# Side-chain swaps in a nanobody against an Mth938-like protein

The target was the Mth938-like domain-containing protein from Candidatus Mesenet.

Target sequence: MDITPIISDNKKIIDGYKEWCFIINNEEYKGSVIVFPERVVLFPELDINNMDHLLRFLNVETEVILVGTGAMHISPHLSVIDHIRKQSLSFEFMSTGAACRTYNVLLSEGRYVIAILMAI

Starting nanobody sequence: QVQLVESGGGSVQAGGSLRLSCAASGTLSSIYALGWFRQAPGKEREGVAALSTEDGRTYYADSVKGRFTVSLDNAKNTVYLQMNSLKPEDTALYYCAASEWFAFNLLSERVVDYWGQGTQVTVSA

Folding the sequences together gives this model.
Amino acid sequence: MDITPIISDNKKIIDGYKEWCFIINNEEYKGSVIVFPERVVLFPELDINNMDHLLRFLNVETEVILVGTGAMHISPHLSVIDHIRKQSLSFEFMSTGAACRTYNVLLSEGRYVIAILMAI
Amino acid sequence: QVQLVESGGGSVQAGGSLRLSCAASGTLSSIYALGWFRQAPGKEREGVAALSTEDGRTYYADSVKGRFTVSLDNAKNTVYLQMNSLKPEDTALYYCAASEWFAFNLLSERVVDYWGQGTQVTVSA
Repeated sequence: MDITPIISDNKKIIDGYKEWCFIINNEEYKGSVIVFPERVVLFPELDINNMDHLLRFLNVETEVILVGTGAMHISPHLSVIDHIRKQSLSFEFMSTGAACRTYNVLLSEGRYVIAILMAI
Repeated sequence: QVQLVESGGGSVQAGGSLRLSCAASGTLSSIYALGWFRQAPGKEREGVAALSTEDGRTYYADSVKGRFTVSLDNAKNTVYLQMNSLKPEDTALYYCAASEWFAFNLLSERVVDYWGQGTQVTVSA
């Protein structure tokens, strides 16, 4: 029995990444992006230490928010961490590559996940 | 630019072995995956085996696991496909492929940037 969900054609799947680029459903996106299951948003000014950037795209359906911090994992400023704790949502900071991988896994499990990805 | 040149194709009887070679040249510093695809007559091209140049991990289609081995000789910039226990179903035009992406499915054509011209493998019953 196959218990792994199959991702539908409508869902945005991250195929890969390289310096300054992502390939998502066979389309290239240059620069930082926000990836939703249903759409991709370019966000070239993305700053993980800017709470307005992190909170701008939240919605009531969001179960997990992954933040890809670039080539290496970087913790945001303590003020960002403290502010996030006031939210009932799960923010997870990791390298962009790890965030891409985790996003695809959670999406395949049927979770509503958002990936906020700094380009590497 | 990257150029890929395959060799080693040919005809063999079922149960036999062949070793394909793919010589890569050009700007290789940005290549993060090397691998092999094949296309049988009347079918779509499918991924066979791939290797990540970053960590050396290998990936195989289910139909070839245990029979085929992909490897890389960094000194010669040559990727090999050792094909053992060949079956008539393995008959196809085999393509070398290279990717500039850190890809999550290395057997997918969606991430391939460079293709060789192909080498024919024919396995007779």

All structures and binding outcomes here came from computational prediction, and none was measured.

1. The swap W101L, in the nanobody's CDR3 loop, brought a large predicted loss against the starting design. Binder Trp101 had rested against target Tyr17, Lys18, Cys21, Phe22, Ile23 and Glu28, whereas the leucine candidate could not be placed reliably on the target. Leucine is hydrophobic too, but it probably could not cover a patch spanned by the broad, flat indole ring. The starting design remained the incumbent, the best design so far.

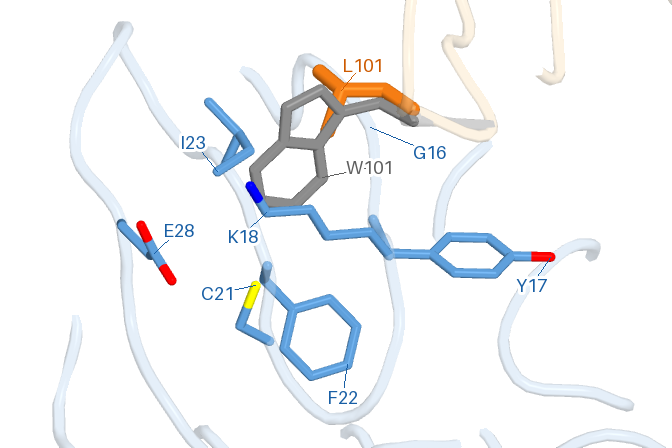
The W101L swap, with the old side chain in gray, the new one in orange, and target residues including Tyr17, Phe22 and Ile23 in blue. Each close-up shows one of several predicted models, with close polar atoms joined by dashes; the text goes by what most predictions agree on, which may be fewer bonds.

2. F102P, at the next CDR3 position, underperformed the incumbent in silico by a wide margin. Binder Phe102 had lain against target Tyr17, and the two residues had shared a hydrogen bond between their backbones. No dependable binding arrangement emerged with proline. Its lack of an amide hydrogen and its restricted backbone angles may have disturbed that pairing, although the loss of a large side chain could have been enough.

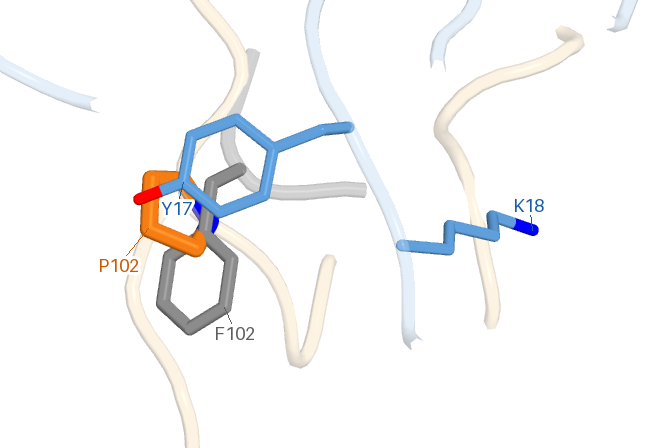
The F102P swap beside target Tyr17 and Lys18.

3. With F102A, the candidate was expected to be a much weaker binder than the incumbent. Alanine retains the ordinary backbone groups needed to pair with target Tyr17, yet the modelled complex was again too uncertain to interpret. This suggested that the side chain at binder position 102 mattered in its own right, perhaps by supporting the backbone pairing with packing that a methyl group could not supply.

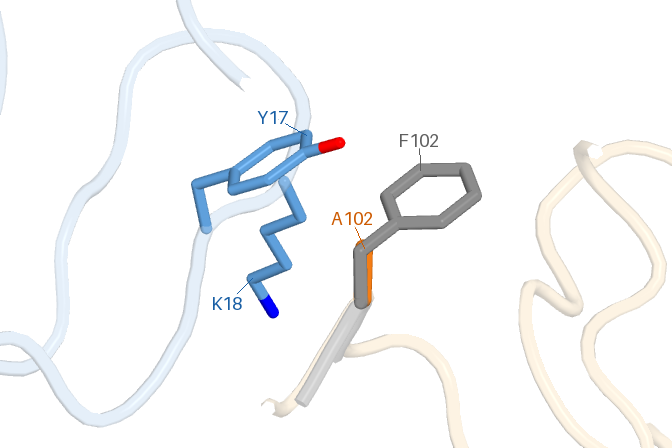
The F102A swap, shown with target Tyr17 and Lys18.

4. F104M, also in CDR3, gave a predicted gain. Binder Phe104 had touched target Ile14, Asp15, Gly16 and Tyr17, along with the helix residues Cys100 and Arg101. Methionine preserved the backbone hydrogen bond to Asp15 and most of the packing, though not that with Ile14 and Gly16. Added contact therefore did not explain the gain; the flexible thioether chain may simply have fitted more comfortably between strand and helix. This candidate became the incumbent.

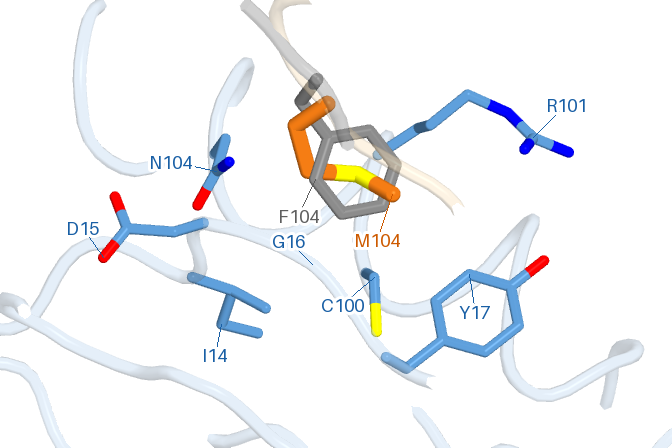
The F104M swap among target residues including Asp15, Tyr17, Cys100 and Arg101.

5. The CDR3 swap R110W was expected to hurt binding severely. In the incumbent, binder Arg110 lay against target Asp15 and formed a salt bridge with it. The tryptophan candidate yielded no trustworthy placement, so its contacts could not be read. A rigid, neutral ring was probably a poor substitute for a flexible, positively charged chain beside this acidic residue.

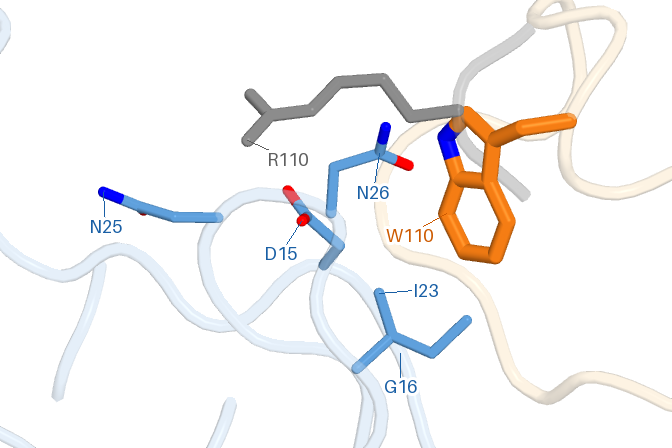
The R110W swap near target Asp15, Ile23, Asn25 and Asn26.

6. The candidate carrying F102R outperformed the incumbent in silico. Binder Arg102 kept both the backbone hydrogen bond and the packing with target Tyr17. Elsewhere, binder Met104 gained contact with target Gly16, and binder Arg110 gained a hydrogen bond to target Asn25. Arginine's long chain apparently could stand in for the ring, and the loop may have settled more closely as a result. F102R was carried forward with F104M.

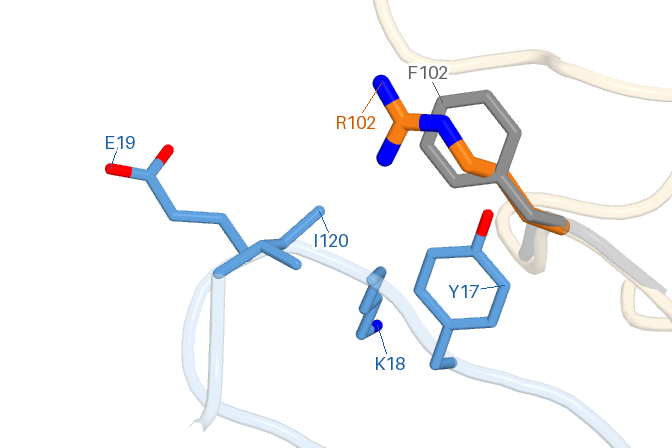
The F102R swap with target Tyr17, Lys18, Glu19 and Ile120.

7. A large predicted loss followed R102S. Like the arginine it replaced, binder Ser102 touched target Tyr17 and paired with its backbone, so the contacts alone did not account for the difference. Taken with the alanine result, the loss suggested that a short side chain served this position poorly even when the hydrogen bond survived.

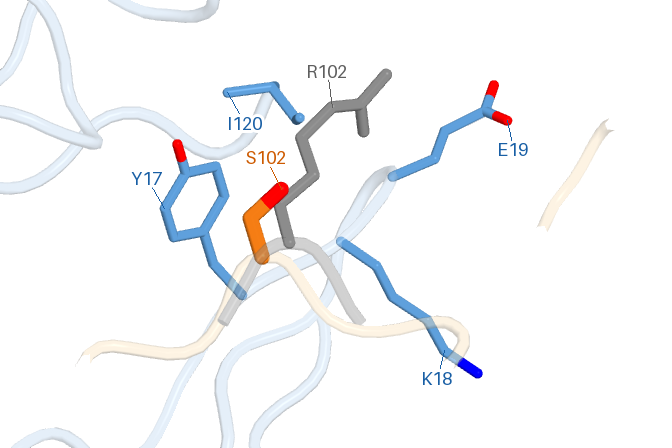
The R102S swap alongside target Tyr17, Lys18, Glu19 and Ile120.

8. W101R and A103F, made together in CDR3, produced a candidate expected to bind far more weakly than the incumbent. Binder Trp101 had covered the target patch around Phe22 and Ile23, while binder Ala103 had only grazed target Asp15 and Gly16. The new complex could not be modelled with confidence. Losing the indole and crowding the loop with a phenyl ring were both plausible causes, but the paired swaps could not distinguish them.

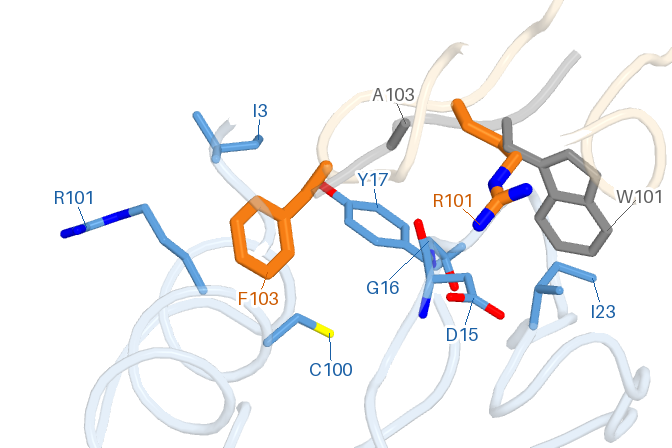
The W101R and A103F swaps with target residues including Asp15, Gly16, Tyr17 and Ile23.

9. W101L, now made on the incumbent containing Arg102 and Met104, underperformed in silico. This time the contacts could be read: binder Leu101 held on to target Tyr17, Lys18 and Ile23 and picked up Asp15 and Gly16, but lost Cys21, Phe22 and Glu28. The salt bridge from binder Glu100 to target Lys18 also disappeared, as did the contacts of binder Arg110 with target Asn25 and binder Val111 with target Asp15. The tryptophan thus appeared to help position the rest of the loop.

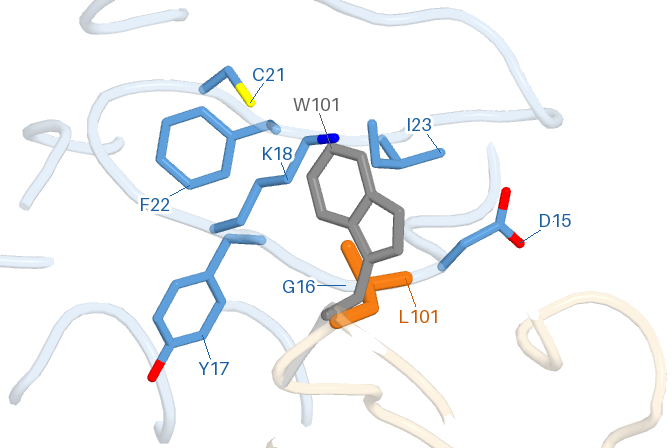
The W101L swap amid target residues including Asp15, Tyr17, Lys18 and Ile23.

10. Combining the CDR3 swaps E100D and R102T led to a large predicted loss. Binder Glu100 had formed a salt bridge with target Lys18, but aspartate, with the same charge and one methylene fewer, scarcely reached that lysine. Binder Thr102 retained the backbone bond and packing with target Tyr17. The broken salt bridge offered one explanation and the short side chain at 102 another; neither swap was tested alone.

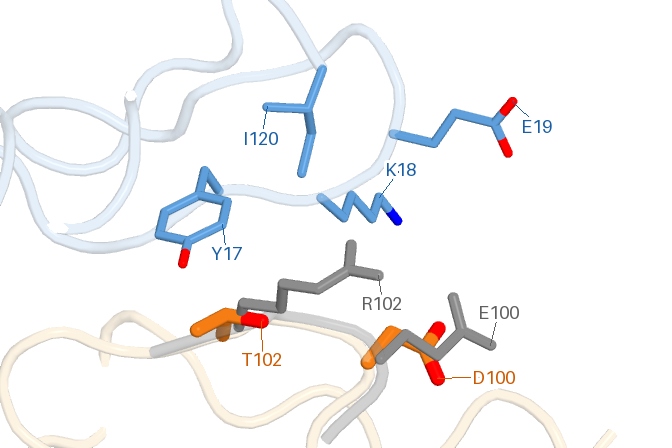
The E100D and R102T swaps near target Tyr17, Lys18, Glu19 and Ile120.

11. The W101H candidate was expected to be a weaker binder than the incumbent. Binder His101 still met target Tyr17, Lys18 and Ile23, but no longer reached Cys21, Phe22 or Glu28, the same residues that leucine had given up. A new contact between binder Val111 and target Ile23 did not compensate. Aromatic character alone seemed insufficient without the full breadth of tryptophan's fused rings.

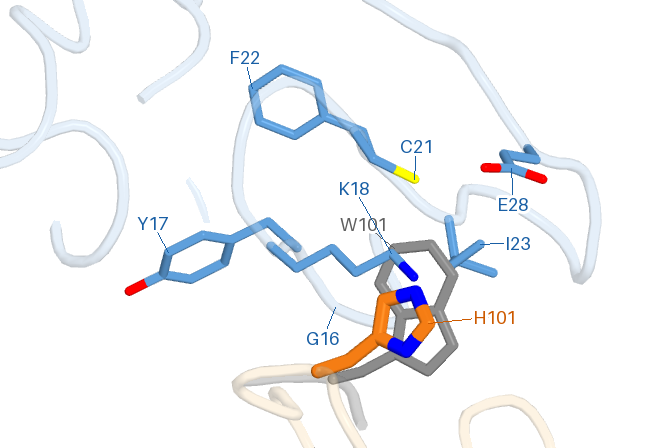
The W101H swap with target residues including Tyr17, Cys21, Phe22, Ile23 and Glu28.

12. V111K, toward the end of CDR3, underperformed heavily in silico. Binder Val111 had sat against target Asp15, and with lysine in its place the nanobody found no convincing orientation on the target. A positive charge near an aspartate can look attractive, but a salt bridge needs suitable geometry and must repay the cost of shedding water. The site may have been better suited to a compact, nonpolar side chain.

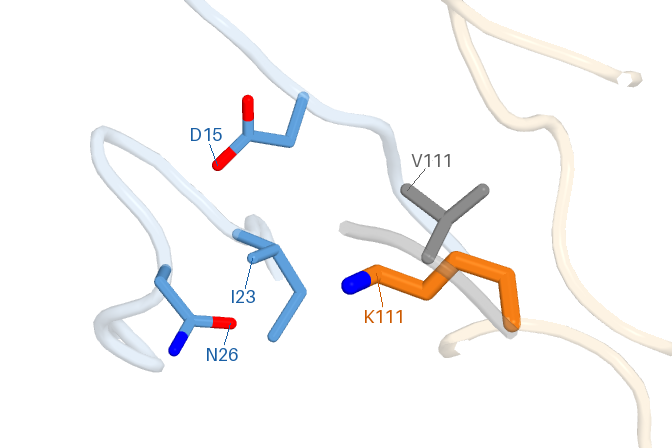
The V111K swap beside target Asp15, Ile23 and Asn26.

13. R110K left predicted binding essentially unchanged. Binder Arg110 had packed against target Asp15, formed a salt bridge with it and hydrogen-bonded to target Asn25. Lysine exchanged these interactions for contact with target Asn26, while binder Trp101 gained contact with target Gly16. The salt bridge therefore seemed dispensable, although the contrast with tryptophan suggested a preference for a flexible, positive side chain. The incumbent kept Arg110.

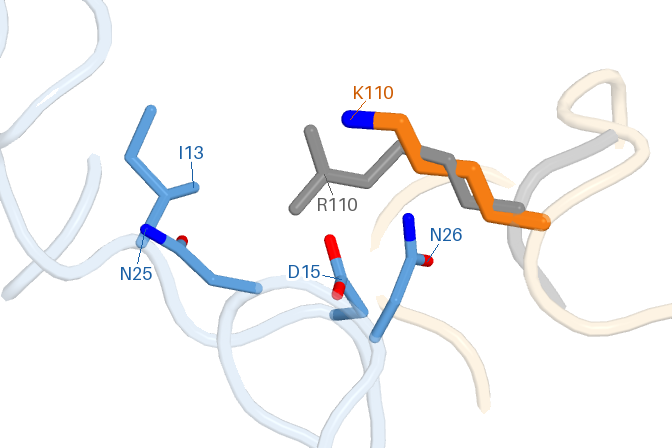
The R110K swap near target Asp15, Asn25 and Asn26.

14. R102Y was expected to hurt binding. Binder Tyr102 maintained the backbone hydrogen bond and packing with target Tyr17, and extended its reach to target Lys18 and Ile120. Touching more of the target thus brought no advantage, and the contacts left the loss unexplained. One possibility was that arginine's positive charge suited the neighborhood of target Glu19 better than a neutral ring did.

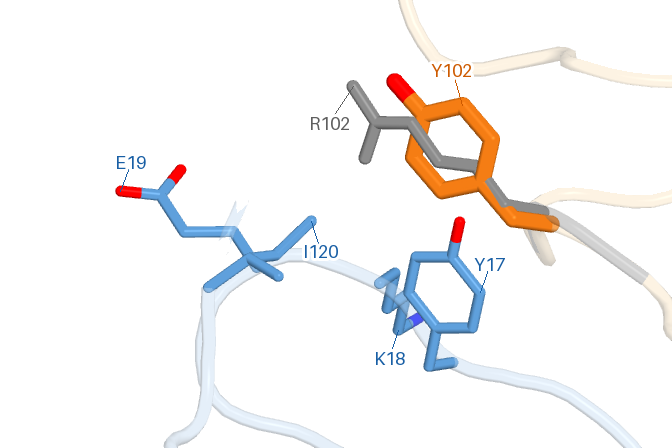
The R102Y swap, shown with target Tyr17, Lys18, Glu19 and Ile120.

15. Y32K in CDR1 and L106P in CDR3 together delivered a predicted gain. Binder Tyr32 had made no consistent contact with the target, whereas Lys32 lay against target Lys18 and formed a salt bridge with target Glu19. Binder position 106 had no lasting contact as either leucine or proline. The new charge pair was a plausible contributor, but proline might also have steadied the loop, so neither swap could be credited alone. Both entered the incumbent.

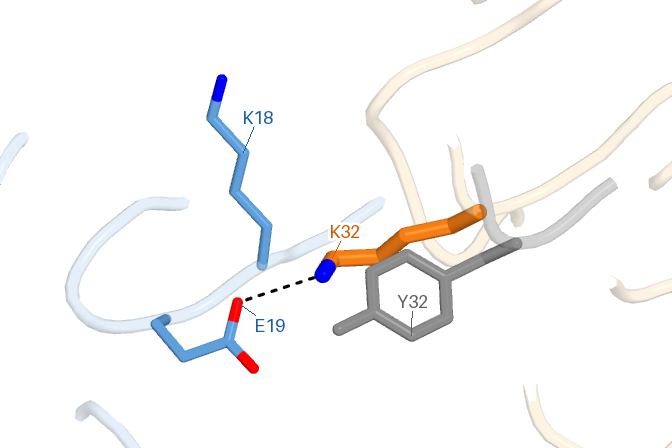
The Y32K swap beside target Lys18 and Glu19.

16. The R102L candidate underperformed this updated incumbent in silico. Binder Arg102 had by now acquired its own salt bridge with target Glu19, in addition to its packing and backbone bond with target Tyr17. Leucine preserved the Tyr17 interactions but could not pair with the carboxylate, which probably explained the loss. Arg102 was retained.

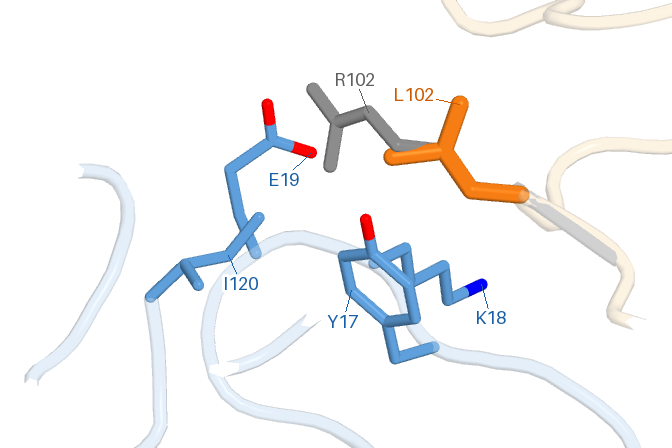
The R102L swap with target Tyr17, Lys18, Glu19 and Ile120.

The best design overall was candidate 15, which carried Y32K, F102R, F104M and L106P. It was expected to be a much stronger binder than the starting nanobody, and its interface was modelled with confidence.

Final nanobody sequence: QVQLVESGGGSVQAGGSLRLSCAASGTLSSIKALGWFRQAPGKEREGVAALSTEDGRTYYADSVKGRFTVSLDNAKNTVYLQMNSLKPEDTALYYCAASEWRAMNPLSERVVDYWGQGTQVTVSA

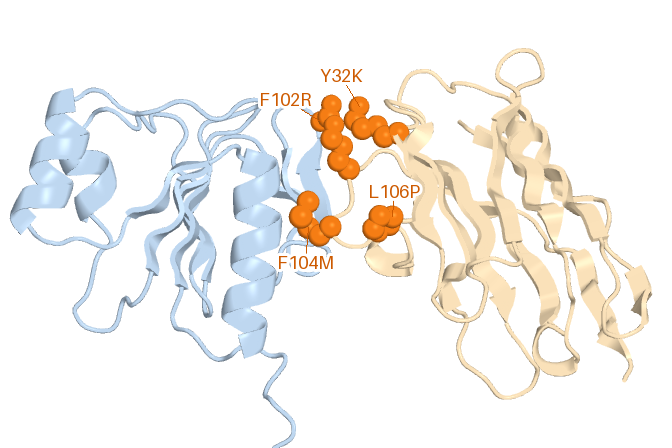
The whole final complex, with the target in pale blue, the nanobody in pale orange and the side chains that differ from the start as orange spheres.

Taken together, the predictions favored a CDR3 lying along the target strand from Asp15 to Lys18, with backbone hydrogen bonds from binder positions 102 and 104 to target Tyr17 and Asp15, respectively. At binder position 101 they favored tryptophan, whose broad ring reached across to target Cys21, Phe22 and Glu28. At 104 they preferred flexible, hydrophobic methionine to phenylalanine. At 102 they favored a long, positive side chain: arginine fared best, large neutral residues less well, and small ones poorly.

Around this core, the predictions favored complementary charges, with binder Lys32 and Arg102 facing target Glu19 and binder Glu100 reaching target Lys18. The evidence for Lys32 and Glu100 came from paired swaps, and Lys32 was only ever seen together with Pro106. Binder position 110 accepted either arginine or lysine, while compact valine suited 111. The changes to avoid, by these predictions, were a smaller side chain at 101, proline or a short residue at 102, tryptophan at 110 and lysine at 111.